# Fitting a nanobody to the helices of a PRD domain

How do you grip a surface where oily side chains and acids lie close together? Leucine and phenylalanine favor burial, while glutamate and aspartate need water or a polar partner. This mixture confronts a nanobody on a mostly helical site of a PRD domain-containing protein from Clostridium gasigenes. All structures and binding effects here are computed, not measured.

Target sequence: MNINERVILLKQLQVISRNNYEALNSIINLIENSFNIDLSKENGEMFITHLSAVFSRDEKGEEINSLDESLLEEIYTNEYYNKAEAILKDIKEKVNYKIKKAEDSFIILHLCTLLGAVK

Starting nanobody: QVQLQESGGGLVQPGGSLRLSCAASGDVDSISRDGWYRQSPGKQRELVATISILGVTKHVYSVKGRFTISRENAKNAWYLQMNSLKPEDTGVYYCHAKNFKHEESWGQGTQVTVSS

A model of the two together, with the target as the first chain:
């Protein structure tokens, strides 16, 4: 299943809101066109699924726990950290969600897994 | 929540090899770190190896160079390759997952017996 079909399916099953769906499509465009990252593979689908959950939590006023300290250390020493941080900055500017600080580390974590897989 | 199923245990001669597999199901998107633990008869369950979803591994000293943990993120599966097995490696091996809420899940265990 390609990434666009995945996002359409989530909307059709009413797993995500219209605003979430529109945000995800904007971010797919941003990542593929501005950062030249191919999201068509399995890791792209996983990243978009995680990002949709971030937006859904914001819509519901839900928060997540902070990542554990060892995982945070792995993120900060990851070779893709700076690129992931730059992508996160652009995601925040592109969407109308108020992404909280605990979600920053979560998004960066999954961007690092995405960037590591697409080498 | 997350259900874990081990496979690959068995009886092997010293110096032999086994590969353990763990398959995760349920709320698998919540998993942040995976591992293998073991319990020898009469002893407490002890850590063997961990791997994060970023692929960073840690192995306890007694298995370093002999055991290798690995993960397939897309399949939500992780593995323990056990080489150069010794009788002291005998025990029940449990796969383990920790989620982003710091909750832990355990498999039912698989027996590994290393006998001359």
């Amino acid at each position: 299943m390609n990434i666009n079909e995945r996002v359409i399916l989530l909307k059709q099953l009413q797993v995500i809101s219209r605003n979430n769906y529109e945000a995800l499509n904007s971010i797919i465009n941003l990542i593929e066109n501005s950062f030249n990252i191919d999201l068509s593979k399995e890791n792209g689908e996983m990243f978009i699924t995680h990002l949709s959950a971030v937006f859904s939590r914001d819509e519901k006023g839900e928060e997540i726990n902070s990542l554990d300290e060892s995982l945070l250390e792995e993120i900060y020493t990851n070779e893709y950290y700076n690129k992931a941080e730059a992508i996160l900055k652009d995601i925040k500017e592109k969407v109308n969600y108020k992404i909280k600080k605990a979600e920053d580390s979560f998004i960066i974590l999954h961007l690092c897994t995405l960037l590591g897989a697409v080498k | 929540q997350v259900q874990l199923q081990e496979s690959g245990g068995g009886l092997v001669q010293p110096g032999g090899s086994l590969r353990l597999s763990c398959a995760a199901s349920g709320d698998v998107d919540s998993i942040s770190r995976d591992g293998w633990y073991r319990q020898s008869p009469g002893k407490q369950r002890e850590l063997v190896a961990t791997i994060s979803i970023l692929g960073v591994t840690k192995h306890v000293y007694s298995v370093k160079g002999r055991f290798t943990i690995s993960r397939e993120n897309a399949k939500n599966a992780w593995y323990l390759q056990m080489n150069s097995l010794k009788p002291e490696d005998t025990g029940v091996y449990y796969c383990h997952a920790k989620n982003f809420k710091h909750e832990e899940s355990w498999g039912q265990g698989t027996q590994v017996t290393v006998s001359s």

Numbering runs sequentially along each chain, without an antibody scheme. Each trial alters the current lead, initially the starting nanobody, and is compared with it. Substitutions are always in the nanobody, whose binding loops are CDR1, CDR2 and CDR3.

## The loops against the helical face

Problem: What does L54V do in CDR2?

Solution: The predicted effect is strongly negative. L54 lies against target E74, I75, L109 and C112, whereas the valine variant has no reliable pose. Valine is shorter and branches nearer the backbone, so it may fail to span these two helices.

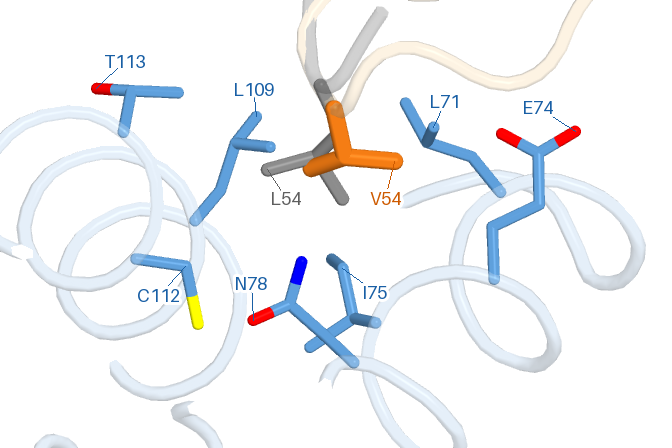
L54V near target E74, I75, L109 and C112, with the old side chain gray, the new one orange and target residues blue. These views use one predicted model apiece and draw its polar contacts as dashes; only those that persist from model to model count as bonds in the text.

Problem: How does S32V/V56Y/F100P fare, with a substitution in each loop?

Solution: It comes out behind in the prediction. V32 gains packing against target L71, F106 and L109, and Y56 still meets E74. But P100 keeps only target L67 and F106, giving up L109 and H110, and nanobody H102 loses its hydrogen bond to the target's S66 backbone. Losing the aromatic ring may outweigh the gains.

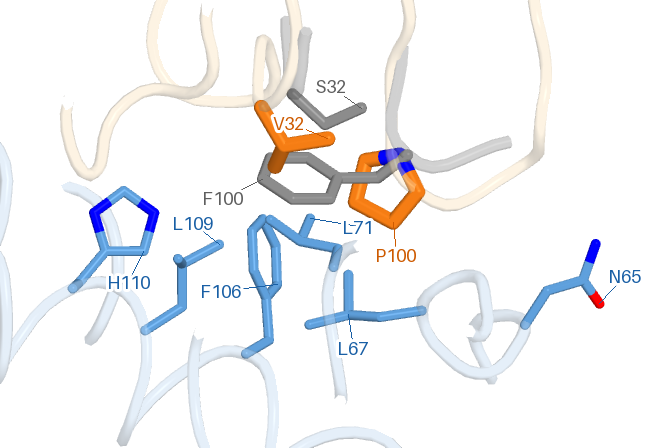
F100P and S32V with target L67, L71, F106, L109 and H110.

Problem: What about D29F/V56I/K98R?

Solution: This set is expected to enhance affinity and becomes the current lead. In CDR1, D29 only grazes the target, but F29 rests on target E45, M46 and T49 and makes a backbone hydrogen bond with H50. I56 retains target E74, while R98 has no stable partner. Nanobody I53 also gains target M46, and framework N73 hydrogen-bonds to target E42. Covering a helix with a ring plausibly helps, though no substitution is isolated.

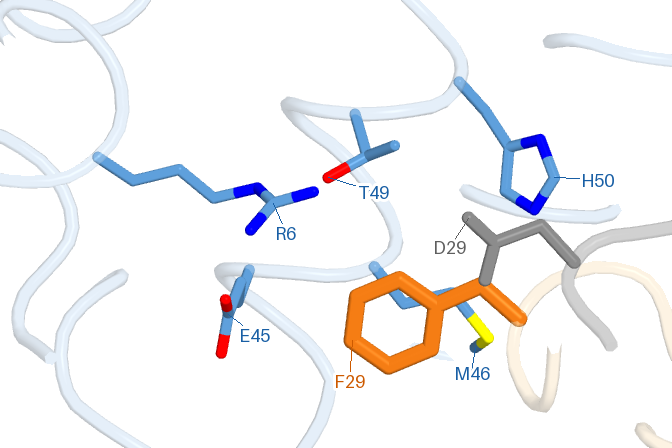
D29F beside target E45, M46, T49 and H50.

## Positions 29, 53 and 54 and their neighbors

Problem: How does the site respond to F29W/I53M/L54R?

Solution: The variant falls far behind in the prediction, with no dependable pose. It enlarges the ring at 29, replaces the isoleucine touching target M46, L109 and T113, and puts a charge where L54 meets mostly nonpolar partners. Any of these could disrupt the fit.

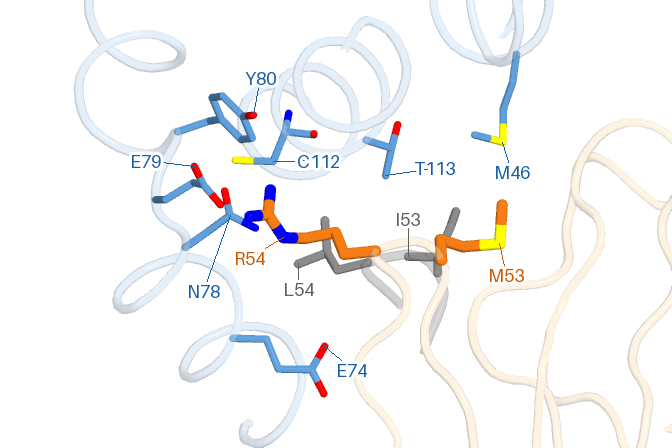
L54R and I53M overlaid on the earlier pose, near target M46, E74, C112 and T113.

Problem: What happens with the hydrophobic pair I53F/L54M?

Solution: It is expected to hurt badly. F53 adds target L71 and H110, while M54 gains L71 and N78 but loses C112 and T113. Nanobody R33 loses its salt bridges to target D68 and E74 and its hydrogen bond to S70. The new packing may come at the expense of this polar network.

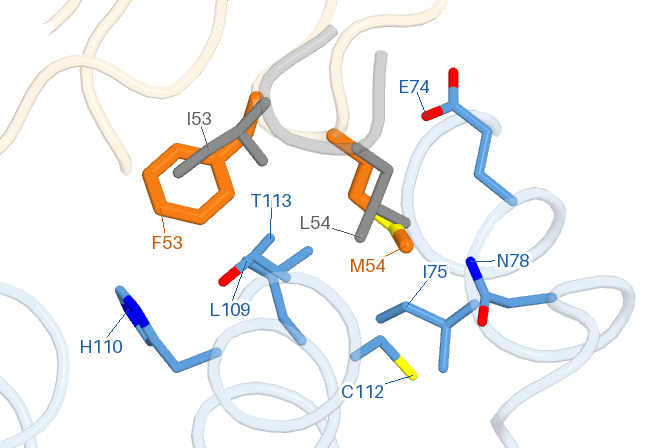
L54M and I53F with target E74, I75, N78, L109 and H110.

Problem: What is the effect of F29L alone?

Solution: Predicted affinity drops. L29 touches target T49 and H50 but loses E45, M46 and the backbone hydrogen bond. Nanobody I53 also parts from target M46, L54 from T113, and N73 loses its bond to E42. The broad ring apparently helps seat its neighbors too.

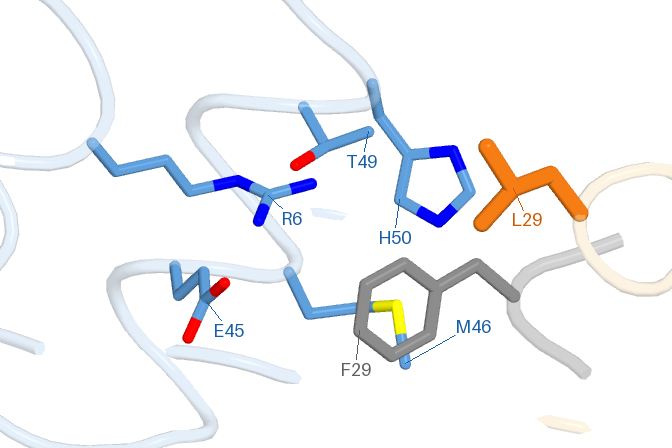
F29L near target E45, M46, T49 and H50.

Problem: Where does I53Q/L54V leave the design?

Solution: It ends up far behind in the prediction, without a trustworthy pose. Glutamine brings a polar amide to the spot facing target M46 and L109, and L54V is already unfavorable alone in the starting design.

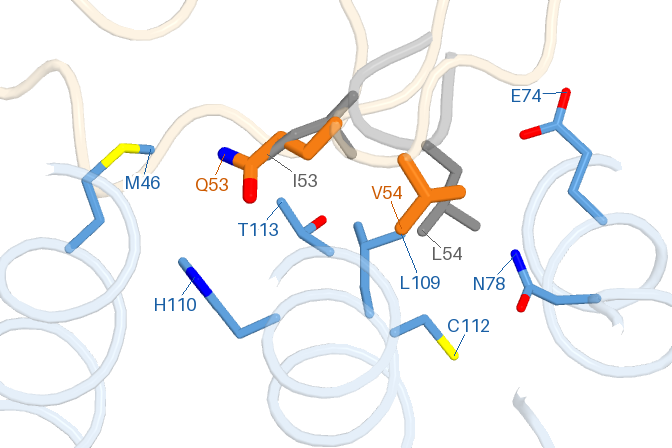
L54V and I53Q with target M46, E74, L109, C112 and T113.

Problem: What follows from L54F/F100G/K101L?

Solution: A large loss of affinity is predicted, and no clear pose emerges. Glycine removes the CDR3 ring that covers target L67, F106, L109 and H110, while phenylalanine adds bulk at 54. K101 has little target contact to lose, but the three effects cannot be separated.

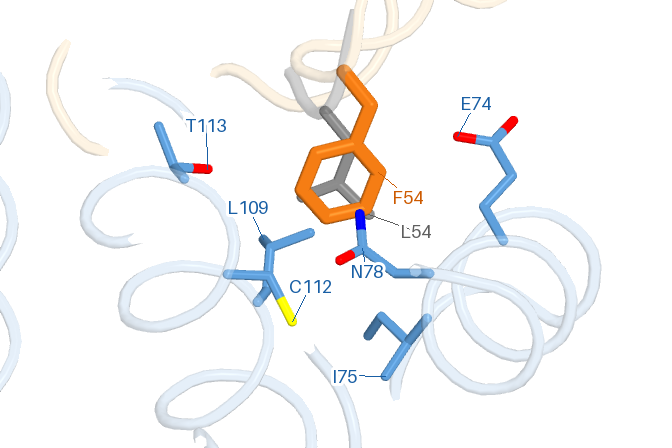
L54F among target E74, I75, L109, C112 and T113.

Problem: How does F29L/I53V/L54Q compare?

Solution: The predicted effect is sharply negative, and the pose is uncertain. Two hydrophobic side chains shrink, and the one facing target I75 and L109 turns polar. F29L alone does less harm, suggesting that the CDR2 substitutions add to the damage.

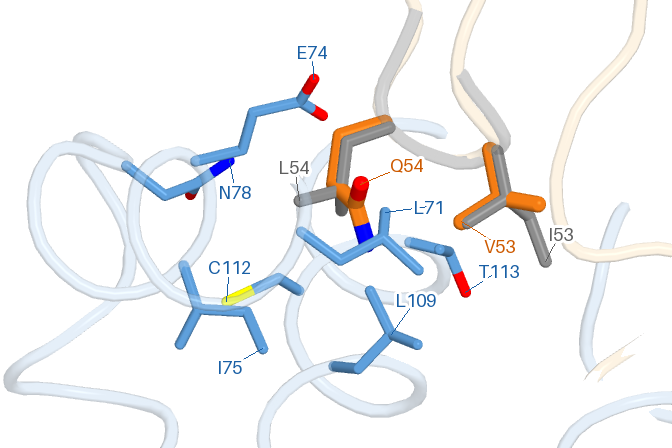
L54Q and I53V superimposed on the earlier pose, near target I75, L109 and C112.

Problem: What comes of L54V/I56R?

Solution: The pair is expected to reduce affinity greatly. I56 sits against target E74, where arginine could in principle form a salt bridge, but no credible pose supports one. L54V may be enough to explain the result.

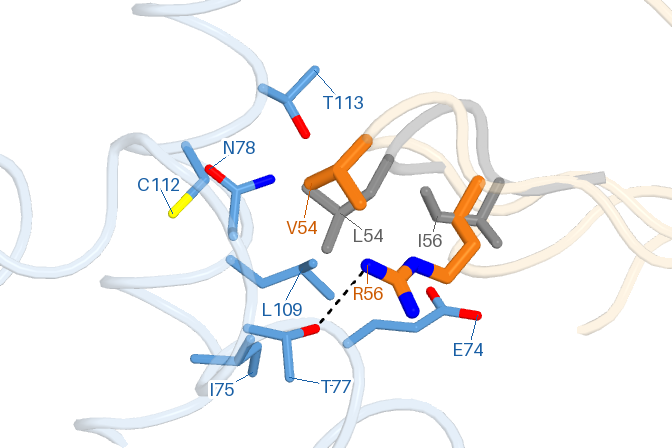
L54V and I56R with target E74, I75, N78 and L109.

## CDR3 and the surrounding positions

Problem: What do the two arginines of D34R/H102R do?

Solution: They are expected to help, and this variant becomes the current lead. R102 keeps histidine's hydrogen bond to the target's S66 backbone and turns simple contact with D68 into a salt bridge. Nanobody R33 loses its own bridge to D68, and I53 gains target L71. Position 34 has no lasting target contact either way. Added positive charge may suit this acidic site, but neither arginine is tested alone.

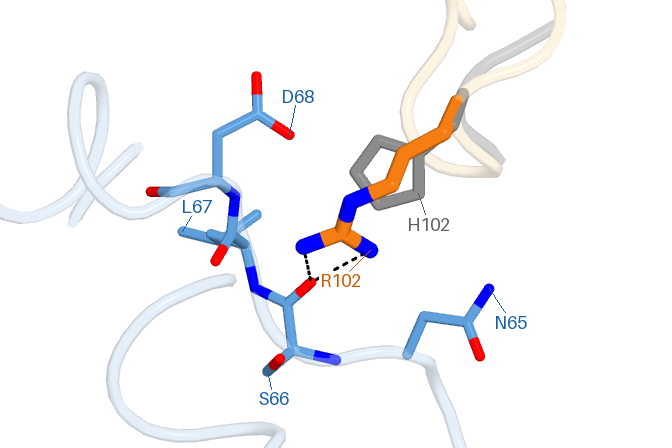
H102R beside target N65, S66, L67 and D68.

Problem: What is the result of F29M/F100H?

Solution: It trails by a wide margin in the prediction and has no settled pose. Flexible methionine replaces the ring on target M46 and T49, and smaller, polar histidine replaces the ring on L67 and F106. Both patches probably lose hydrophobic cover.

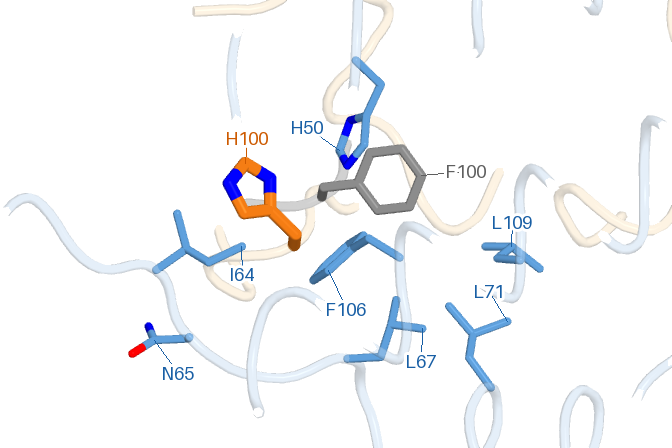
F100H near target L67, L71, F106 and L109.

## Along CDR2 and across the interface

Problem: What does G55L do in CDR2?

Solution: The predicted effect is positive, making this the current lead. Neither residue touches the target consistently, and nanobody I53 loses target L71, so the contacts do not explain the gain. Replacing glycine might restrain the loop.

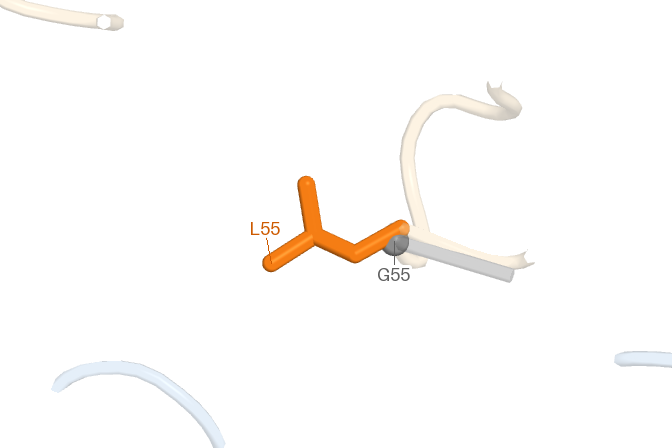
G55L, with no target residue close enough to be drawn.

Problem: How does S52R fare?

Solution: It is expected to hurt severely. S52 hydrogen-bonds to target E74, while the arginine variant has no reliable pose. The charge is complementary, but the long side chain may not fit where a small hydroxyl does.

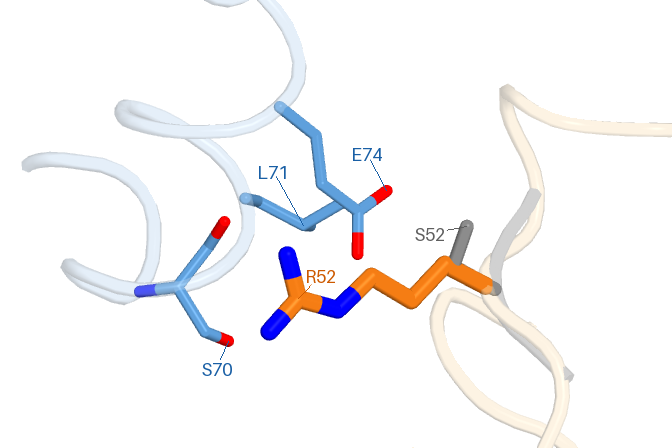
S52R placed on the earlier pose, beside target S70, L71 and E74.

Problem: What about L54R on its own?

Solution: Predicted affinity falls steeply, and the pose becomes undefined. Although target E74 is nearby, leucine also touches I75, L109, C112 and T113. Burying a charge among these residues is probably costly.

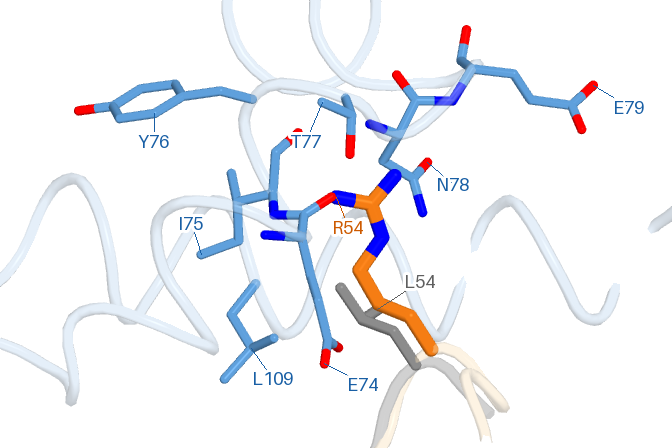
L54R overlaid on the earlier pose, near target E74, I75, N78 and L109.

Problem: How does L54F/I56H/R102N turn out?

Solution: It comes out far behind in the prediction. F54 keeps all of leucine's partners, H56 adds a hydrogen bond to target E74, and nanobody F100 gains target L71. Neutral N102, however, only brushes target D68. The lost salt bridge is the visible cost, though a strained fit at 54 could also contribute.

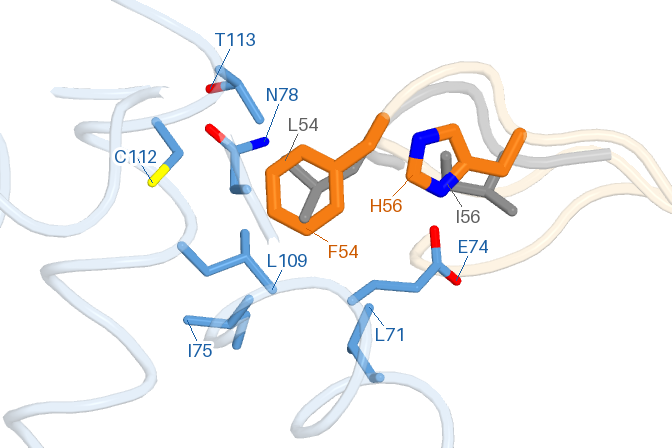
L54F and I56H with target E74, I75, L109, C112 and T113.

Problem: What happens with F29I/F100L?

Solution: The predicted effect is heavily negative. I29 touches target M46, T49 and H50 but loses E45 and the backbone hydrogen bond. L100 keeps only F106 of its old target partners, picking up I64 and a backbone bond with N65. Nanobody N73 and R102 lose their polar links to target E42 and D68. Branched side chains seem unable to match the flat rings.

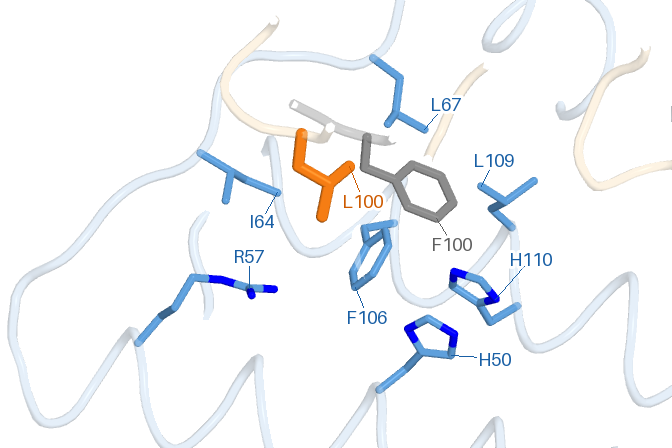
F100L near target I64, L67, F106, L109 and H110.

Problem: What is the effect of S52N?

Solution: It is expected to reduce affinity drastically, leaving no convincing pose. Asparagine can donate hydrogen bonds, as serine does to target E74, but it is larger. Together with S52R, this suggests tight limits on space or geometry.

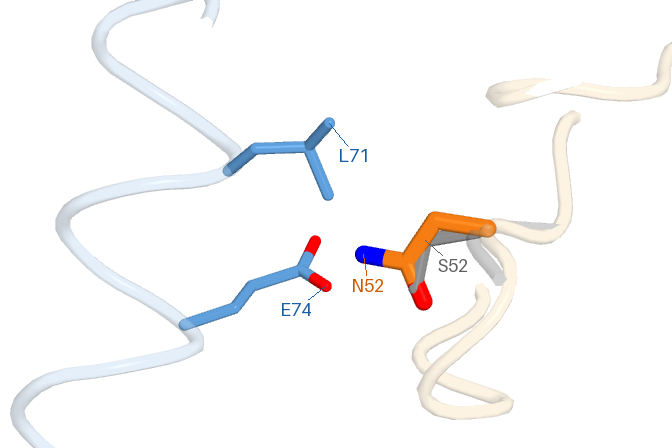
S52N superimposed on the earlier pose, near target L71 and E74.

## The whole interface

The best design carries D29F/D34R/G55L/V56I/K98R/H102R. It comes out far ahead of the start in the prediction, with a confidently modelled interface.

Final nanobody: QVQLQESGGGLVQPGGSLRLSCAASGDVFSISRRGWYRQSPGKQRELVATISILLITKHVYSVKGRFTISRENAKNAWYLQMNSLKPEDTGVYYCHARNFKREESWGQGTQVTVSS

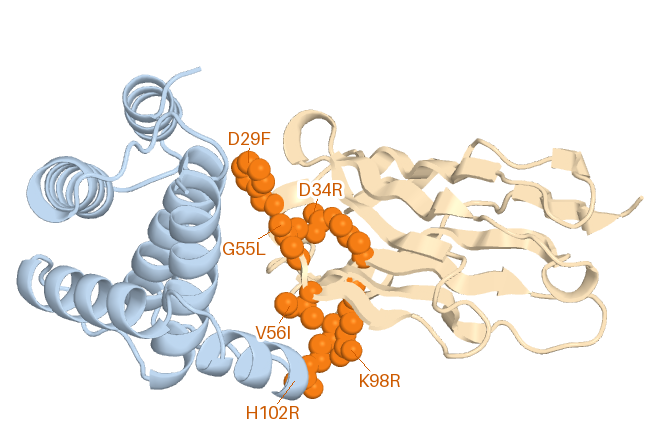
The final complex, with the target pale blue, the nanobody pale orange and side chains that differ from the start as orange spheres.

The predictions favor phenylalanines at two nanobody positions: 29, against target E45, M46 and T49, and 100, against target L67, F106, L109 and H110. Between them they favor medium-sized aliphatic side chains, with I53 on target M46, L109 and T113, and L54 spanning target E74, I75, L109, C112 and T113. Every variant that replaces L54 falls far behind, including valine and arginine alone.

The target's acids call for well-placed polar partners. In the final model, nanobody S52 hydrogen-bonds to target E74 with I56 packed alongside, framework N73 bonds to target E42, and R98 and R102 both form salt bridges with target D68. L55 is favored without a steady target contact.

The predictions argue against enlarging S52, shortening or charging L54, and giving up either phenylalanine. On this target they favor positive charge beside the D68 loop and closely fitted hydrophobic side chains on the helices.